# Mutating an antibody Fv against a VapC family toxin

The target was a bacterial type II toxin-antitoxin system VapC family toxin: MNLLLDTHALIWFLEGDDSLSVAAKEHIENPENINFVSVATFWEIAIKVSLNKLTMQMALHDFKQTIWENGLEVLPISIEHALFVSQLPFHHRDPFDRILIAQATIDNMAIVSRDKAMQFYNVKTVW

The starting Fv, numbered sequentially along each chain, was: VH: EVTLKESGPALVKPTQTLTLTCTFSGFSRHIVYLRGGWIRQPPGKALEWLANIYLLDQKYYNPSLKNRLTISKDTSKNQVVLTMTNMDPVDTATYYCARAIRFIFGVWGQGTMVTVSS VL: DIQMTQSPSSLSASVGDRVTITCLASEDINNRLAWYQQKPGKAPKLLIYAASDLQSGVPSRFSGSGSGTDYTLTISSLQPEDFATYYCQQYYSSSVTFGGGTKVEIK

Folding the sequences together gives this model.
């Protein structure tokens, strides 16, 4: 199964935070699943750190290596991903959530997210 | 930087049980998760995978050896343990532990030579 | 089990040569292939994963290619530190298997 982690799921996973649901943890830790992190998630984290709205336990320059060492893969954003956002209904206004929904839809992935608004899109969710 | 070190007996008699311990060290808190495996290499021969263990106690064994192998972990000691029963001289090998990234091995211990003889 | 057949079993080459090592899987492994380098008396070191992705810190003279059942490791310009034994490994199934190894010797 191909999983796409949202920003909160990623941070909670990497920090061992109990806010990550049991089902999400079981799916992410299943070595037969392939876990992806969007480039958009890196961008969102960088913005929030620069605005002092997010404090992380690790330095940002170590972040890419930590992603790889935990078996996570980076998912780039294609032109097709970006343009598909224009077709999404406005259940979300957050551009970072909207690009994740587009990527998951086009690439046939399940989104790992606590956000109940994800259920209004035609995308599989895990929580 | 994470490092791994194997420990256990260098000599084992036929029919005895081998217990090997892999100790993880040099971690930061965000890479403390124990995901490990064991690979052996008889002198002058190819690598042979034995077993993997993951954070939620998921275990995978080489099918040809599964009846002789048990893998476990002790998170409080940062250890992964392999037990192999009914040792035979053909099991003479260097035994490596490694950190598993799904089913590939990104960091390896230096290995420990185990000789099985009377 | 998925059988991995490496060829050649050994080769000799000069510094600066292009070296090619082949790995054949008994069934389609969908690019779930890794390459390892092992120097005498040392543990293996991961070079390549996902058939073609270079591990961090690995020199760019190493490359991987192939698909399906046929995979190749290439060293574009052999260096003195590259003589070693090279292993392929499939990870398509949860029953990991390695190739028999290819020993690269410098003339």
């Amino acid at each position: 199964m191909n999983l796409l982690l949202d920003t909160h799921a990623l941070i909670w996973f990497l920090e061992g935070d109990d806010s990550l649901s049991v089902a999400a943890k079981e799916h992410i830790e299943n070595p037969e699943n392939i876990n992806f992190v969007s480039v958009a998630t890196f961008w969102e984290i960088a913005i929030k750190v620069s605005l002092n709205k997010l404090t992380m336990q690790m330095a940002l320059h170590d972040f890419k290596q930590t992603i790889w060492e935990n078996g996570l893969e980076v998912l780039p954003i294609s032109i097709e991903h970006a343009l598909f956002v224009s077709q999404l209904p406005f259940h979300h206004r957050d551009p970072f959530d909207r690009i994740l929904i587009a990527q998951a839809t086009i690439d046939n992935m399940a989104i790992v997210s606590r956000d109940k608004a994800m259920q209004f899109y035609n995308v599989k969710t895990v929580w | 930087e994470v490092t791994l070190k194997e420990s256990g007996p260098a000599l084992v008699k036929p029919t005895q049980t081998l217990t090997l311990t892999c100790t993880f060290s040099g971690f930061s808190r965000h890479i403390v998760y124990l995901r490990g495996g064991w690979i052996r290499q008889p002198p002058g021969k190819a690598l042979e995978w034995l077993a993997n263990i993951y954070l939620l106690d998921q275990k995978y064994y080489n099918p040809s050896l599964k009846n002789r192998l048990t893998i476990s972990k002790d998170t409080s000691k940062n250890q992964v343990v392999l037990t192999m029963t009914n040792m035979d001289p053909v099991d003479t090998a260097t035994y490596y532990c490694a950190r598993a990234i799904r089913f590939i091995f990104g960091v390896w211990g230096q290995g420990t030579m185990v000789t099985v003889s009377s | 089990d998925i059988q991995m057949t490496q060829s050649p079993s050994s080769l000799s080459a000069s510094v600066g040569d292009r070296v090619t090592i082949t790995c054949l899987a008994s069934e389609d492994i969908n690019n779930r292939l890794a390459w390892y380098q092992q120097k005498p008396g040392k543990a293996p070191k991961l070079l390549i994963y996902a058939a073609s992705d270079l591990q961090s810190g690995v020199p760019s003279r190493f490359s991987g290619s192939g698909s399906g059942t046929d995979y190749t490791l290439t060293i574009s310009s052999l260096q003195p530190e590259d003589f070693a034994t090279y292993y392929c490994q499939q990870y398509y199934s949860s029953s990991v298997t390695f190739g028999g190894g290819t020993k690269v010797e410098i003339k």

All structures and binding outcomes here came from computation, and none was measured.

## 1. Heavy-chain I31->H

Versus the starting design, the first incumbent, the I31->H mutant was predicted to be about as good a binder. In CDR-H1, the isoleucine had made no consistent contact, and the histidine only grazed target N70. Neither side chain seemed to contribute much, and the mutation was not kept.

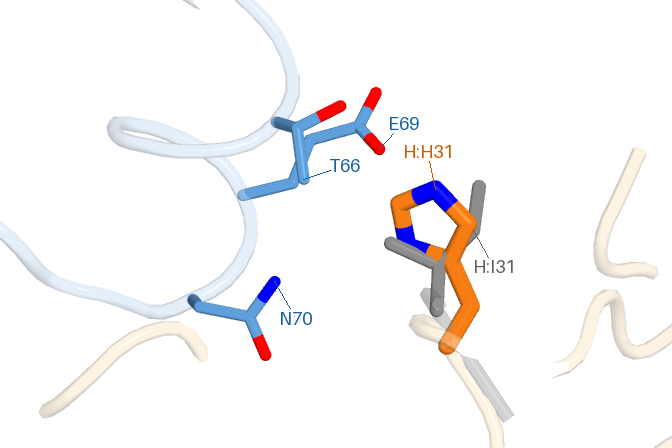
Heavy-chain I31->H is shown with the old side chain in gray, the new one in orange and target T66, E69 and N70 in blue. Each close-up shows one of several predicted models, with close polar atoms joined by dashes; some don't hold up in repeat predictions, and the text doesn't count them.

## 2. Heavy-chain L56->T / light-chain Y49->P

The binder was altered by heavy-chain L56->T / light-chain Y49->P, and its modelled grip stayed much as it was. The CDR-H2 leucine had rested against target helix residues K25, E26 and E29, whereas the smaller threonine reached only the glutamates. Heavy-chain Q58 also lost its hydrogen bond to the target E29 backbone. In the light-chain framework, proline touched target W68 as tyrosine had. The incumbent stayed.

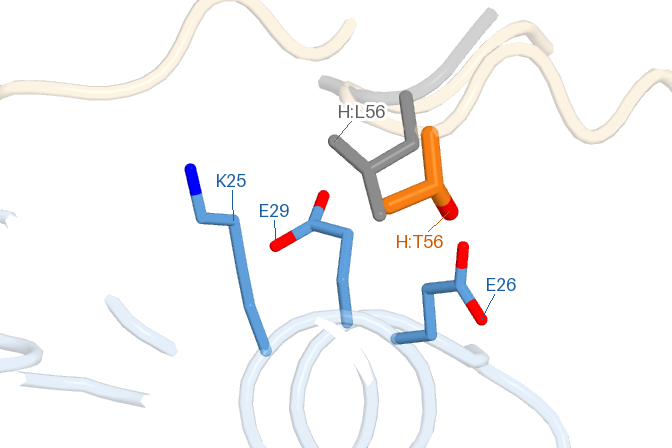
Heavy-chain L56->T is shown beside target K25, E26 and E29.

## 3. Heavy-chain H30->Y

Within CDR-H1, the H30->Y mutation increased predicted affinity. Histidine had touched only target M58. Tyrosine lay against target L14, E15, Q57, M58 and T66, while its backbone hydrogen-bonded to target N70.

The larger ring plausibly covered this patch better, although contacts shifted elsewhere too. Heavy-chain Y33 settled against target F13, heavy-chain R35 lost its hydrogen bond to target N70, and light-chain L46 and Q55 left target W68. This mutant became the incumbent.

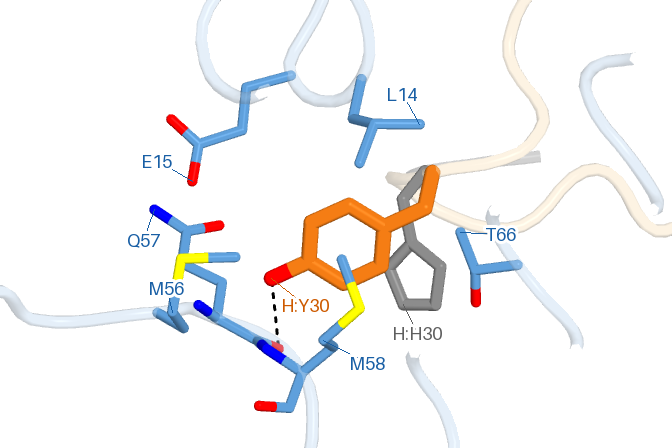
Heavy-chain H30->Y is shown with target L14, E15, M56, Q57, M58 and T66.

## 4. Heavy-chain R35->F

Under R35->F, computed affinity went down sharply. The CDR-H1 arginine had formed a salt bridge with target E29, while phenylalanine found no lasting partner. Heavy-chain Y33 also lost its hydrogen bond to the target F13 backbone. An uncharged ring cannot balance a carboxylate, which probably explained much of the loss. Arginine was retained.

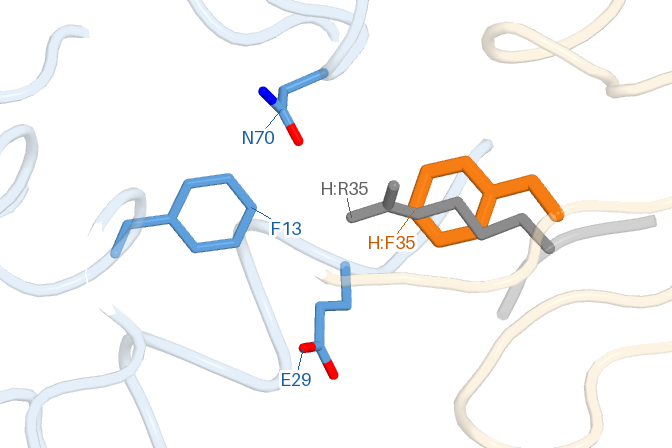
Heavy-chain R35->F is shown near target F13, E29 and N70.

## 5. Heavy-chain R102->L

The R102->L mutant's predicted binding fell far short of the incumbent's. From CDR-H3, arginine had hydrogen-bonded to the backbone of target P31 and N33. Leucine, whose side chain has no donors, leaned on target G71 instead. Neither that contact nor a regained hydrogen bond from heavy-chain R29 to target Q57 appeared to compensate, and the mutation was dropped.

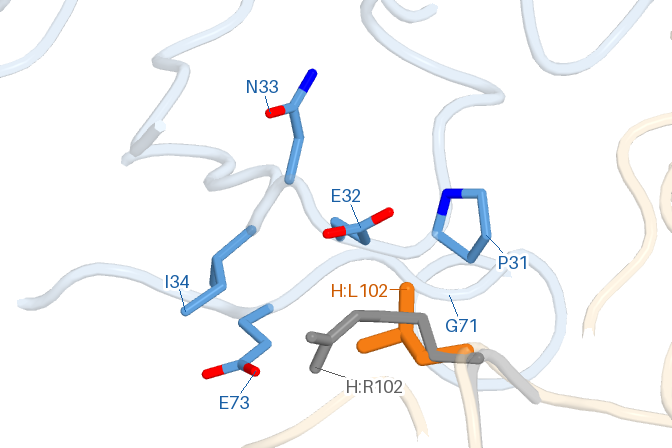
Heavy-chain R102->L is shown with target P31, E32, N33, I34, G71 and E73.

## 6. Light-chain Y49->I

With the binder carrying Y49->I, affinity was expected to hold roughly steady. Isoleucine sat against target W68 just as tyrosine had, suggesting that this contact needed some nonpolar surface but neither an aromatic ring nor a hydroxyl. The incumbent was unchanged.

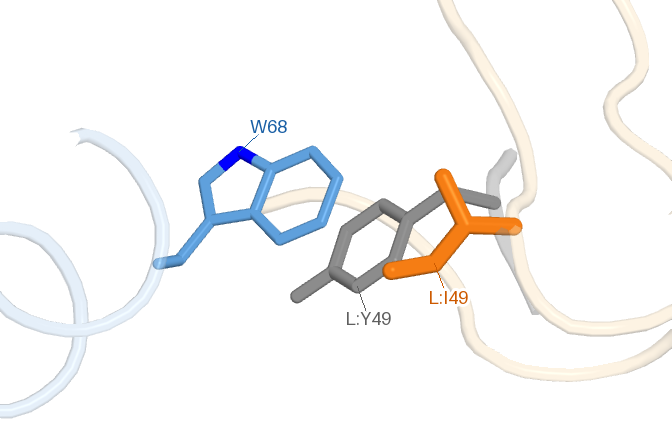
Light-chain Y49->I is shown beside target W68.

## 7. Heavy-chain Y33->T / L56->I

Versus the incumbent, the Y33->T / L56->I mutant was predicted to be a much weaker binder. The CDR-H1 tyrosine had both pressed against target F13 and hydrogen-bonded to its backbone, while the shorter threonine touched target E29 instead. At heavy-chain position 56, isoleucine kept target E26 but lost E29. Heavy-chain Q58 lost its bond to the target E29 backbone, and light-chain Q55 regained contact with target W68.

Losing tyrosine's reach seemed the likelier cause, since position 56 had tolerated threonine, but neither mutation was tested alone. Both were discarded.

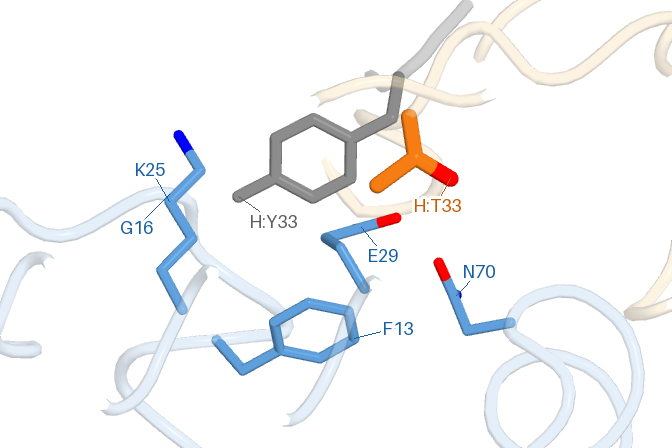
Heavy-chain Y33->T is shown with target F13, G16, K25, E29 and N70.

## 8. Heavy-chain Y54->W / light-chain Y49->V

The binder received heavy-chain Y54->W / light-chain Y49->V, and its predicted grip loosened greatly. The heavy-chain tyrosine had lain against target P31, and the light-chain one against target W68. The mutant could not be placed reliably on the target, so its contacts offered no explanation. Because light-chain position 49 had accepted other residues, crowding by the bulky tryptophan in CDR-H2 was a reasonable but unproven guess. The incumbent stood.

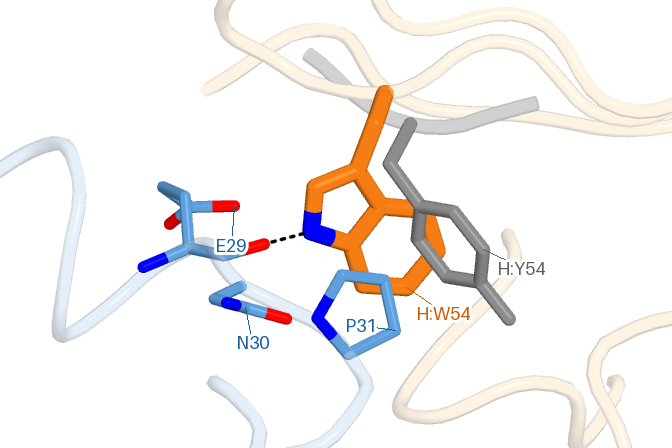
Heavy-chain Y54->W is shown with target E29, N30 and P31.

## 9. Heavy-chain F103->I

Within CDR-H3, the F103->I mutation decreased modelled affinity. Both residues touched target P31, but CDR-H2 suffered: heavy-chain L56 and Q58 lost their contacts with target E29, and heavy-chain Y60 its hydrogen bond to target E32. Heavy-chain Y33 and R102 gained contacts with target G16 and G71, respectively. The flat ring may have seated the neighbouring loop better than a branched side chain could. Phenylalanine stayed.

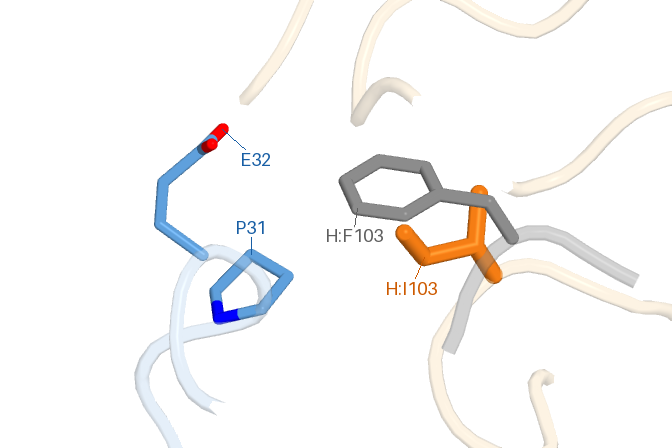
Heavy-chain F103->I is shown beside target P31 and E32.

## 10. Light-chain Y49->W

Under Y49->W, predicted affinity held about steady. Tryptophan preserved the contact with target W68, and light-chain L46 and Q55 joined it there. Extra packing around this target residue apparently added little, and the mutation was not carried forward.

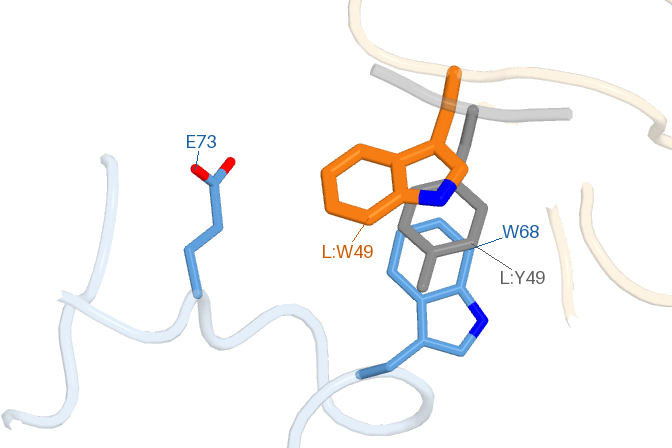
Light-chain Y49->W is shown with target W68 and E73.

## 11. Heavy-chain L55->S

The L55->S mutant outperformed the incumbent in computed binding. Leucine had placed a nonpolar CDR-H2 side chain against the charged target E29, whereas serine hydrogen-bonded to it. A small hydroxyl donor probably suited the carboxylate better. Heavy-chain R35 also gained a hydrogen bond to the target N70 backbone, while heavy-chain I31 lost a contact with target E69. This mutant became the incumbent.

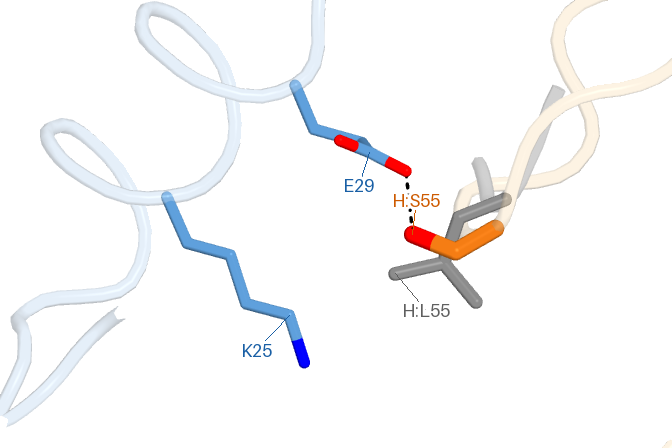
Heavy-chain L55->S is shown near target K25 and E29.

## 12. Heavy-chain R35->P / F103->L

With the binder carrying R35->P / F103->L, affinity was expected to fall steeply. Proline gave up arginine's salt bridge to target E29 and its bond to the target N70 backbone. Leucine kept target P31 but lost E32. Heavy-chain Y33 lost its bond to target F13, and heavy-chain L56 and Q58 parted from target E29, although heavy-chain R102 gained contacts with target I28, N30 and G71.

Other mutations at each position had already lowered predicted affinity, so both could have contributed. Neither was kept.

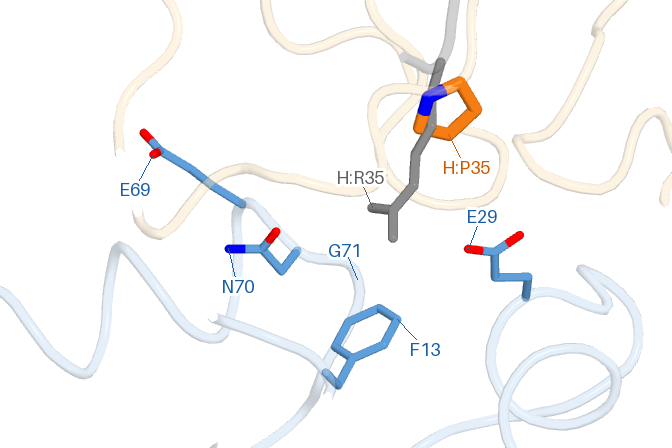
Heavy-chain R35->P is shown with target F13, E29, E69, N70 and G71.

## 13. Heavy-chain R29->L / Y30->H

Versus the incumbent, the R29->L / Y30->H mutant was predicted to bind about equally well. Arginine had formed a salt bridge with target E15, and tyrosine had contacted target L14, E15, M58 and N70. Neither replacement engaged the target consistently.

The contacts did not explain why this cost so little, and the earlier benefit of tyrosine may have depended on the surrounding sequence. The incumbent remained.

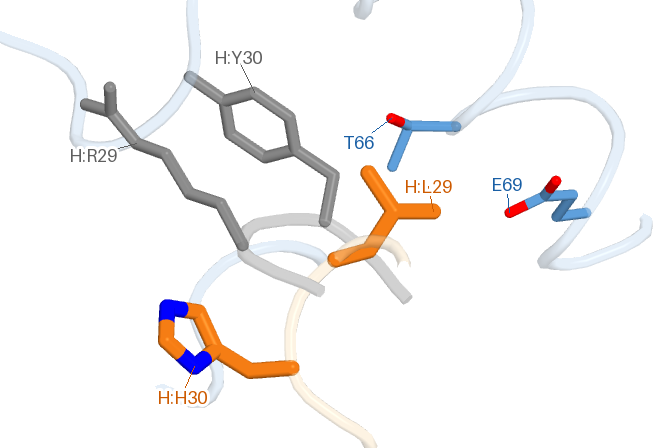
Heavy-chain R29->L / Y30->H is shown with target T66 and E69, with the old binder superimposed on the new pose.

## 14. Heavy-chain I104->L / light-chain Y91->A

The binder was altered by heavy-chain I104->L / light-chain Y91->A, and its modelled grip tightened. In CDR-H3, leucine met target W68 as isoleucine had. In CDR-L3, neither tyrosine nor alanine made a persistent target contact. The contacts therefore left the gain unexplained, and neither mutation could be credited alone. Both were kept.

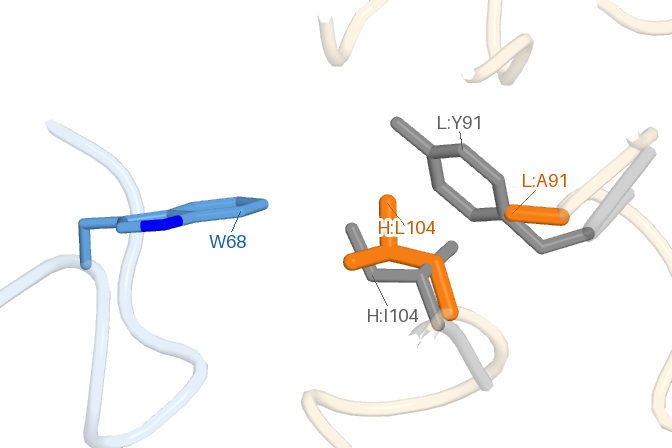
Heavy-chain I104->L / light-chain Y91->A is shown with target W68.

## The final design and what the predictions favored

The best design carried heavy-chain H30->Y / L55->S / I104->L and light-chain Y91->A. It had a confidently modelled interface and was predicted to bind far better than the start.

Its sequence was: VH: EVTLKESGPALVKPTQTLTLTCTFSGFSRYIVYLRGGWIRQPPGKALEWLANIYSLDQKYYNPSLKNRLTISKDTSKNQVVLTMTNMDPVDTATYYCARAIRFLFGVWGQGTMVTVSS VL: DIQMTQSPSSLSASVGDRVTITCLASEDINNRLAWYQQKPGKAPKLLIYAASDLQSGVPSRFSGSGSGTDYTLTISSLQPEDFATYYCQQAYSSSVTFGGGTKVEIK

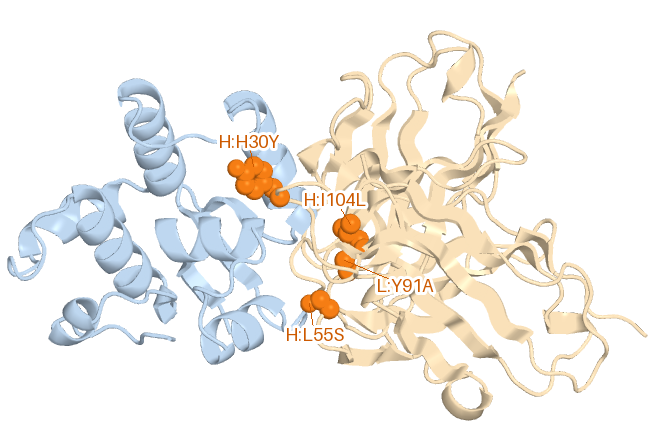
The whole final complex is shown with the target in pale blue, the binder in pale orange and side chains that differ from the start as orange spheres.

The predictions most clearly favored polar heavy-chain partners for target E29 and the loop after it: R35 for a salt bridge, a small donor such as S55 for the same carboxylate, and R102 for the backbone of target P31 and N33. Around these, they favored heavy-chain aromatics, namely F103 against target P31 and, less certainly, Y54 beside it, Y33 at target F13 and Y30 across target L14, E15 and M58.

Target W68 accepted varied side chains at light-chain position 49, while heavy-chain L104 was favored there as a pair with light-chain A91. The changes to avoid, by these predictions, were nonpolar replacements for heavy-chain R35 or R102, loss of the ring at heavy-chain F103 and, more tentatively, shortening heavy-chain Y33 or enlarging heavy-chain Y54.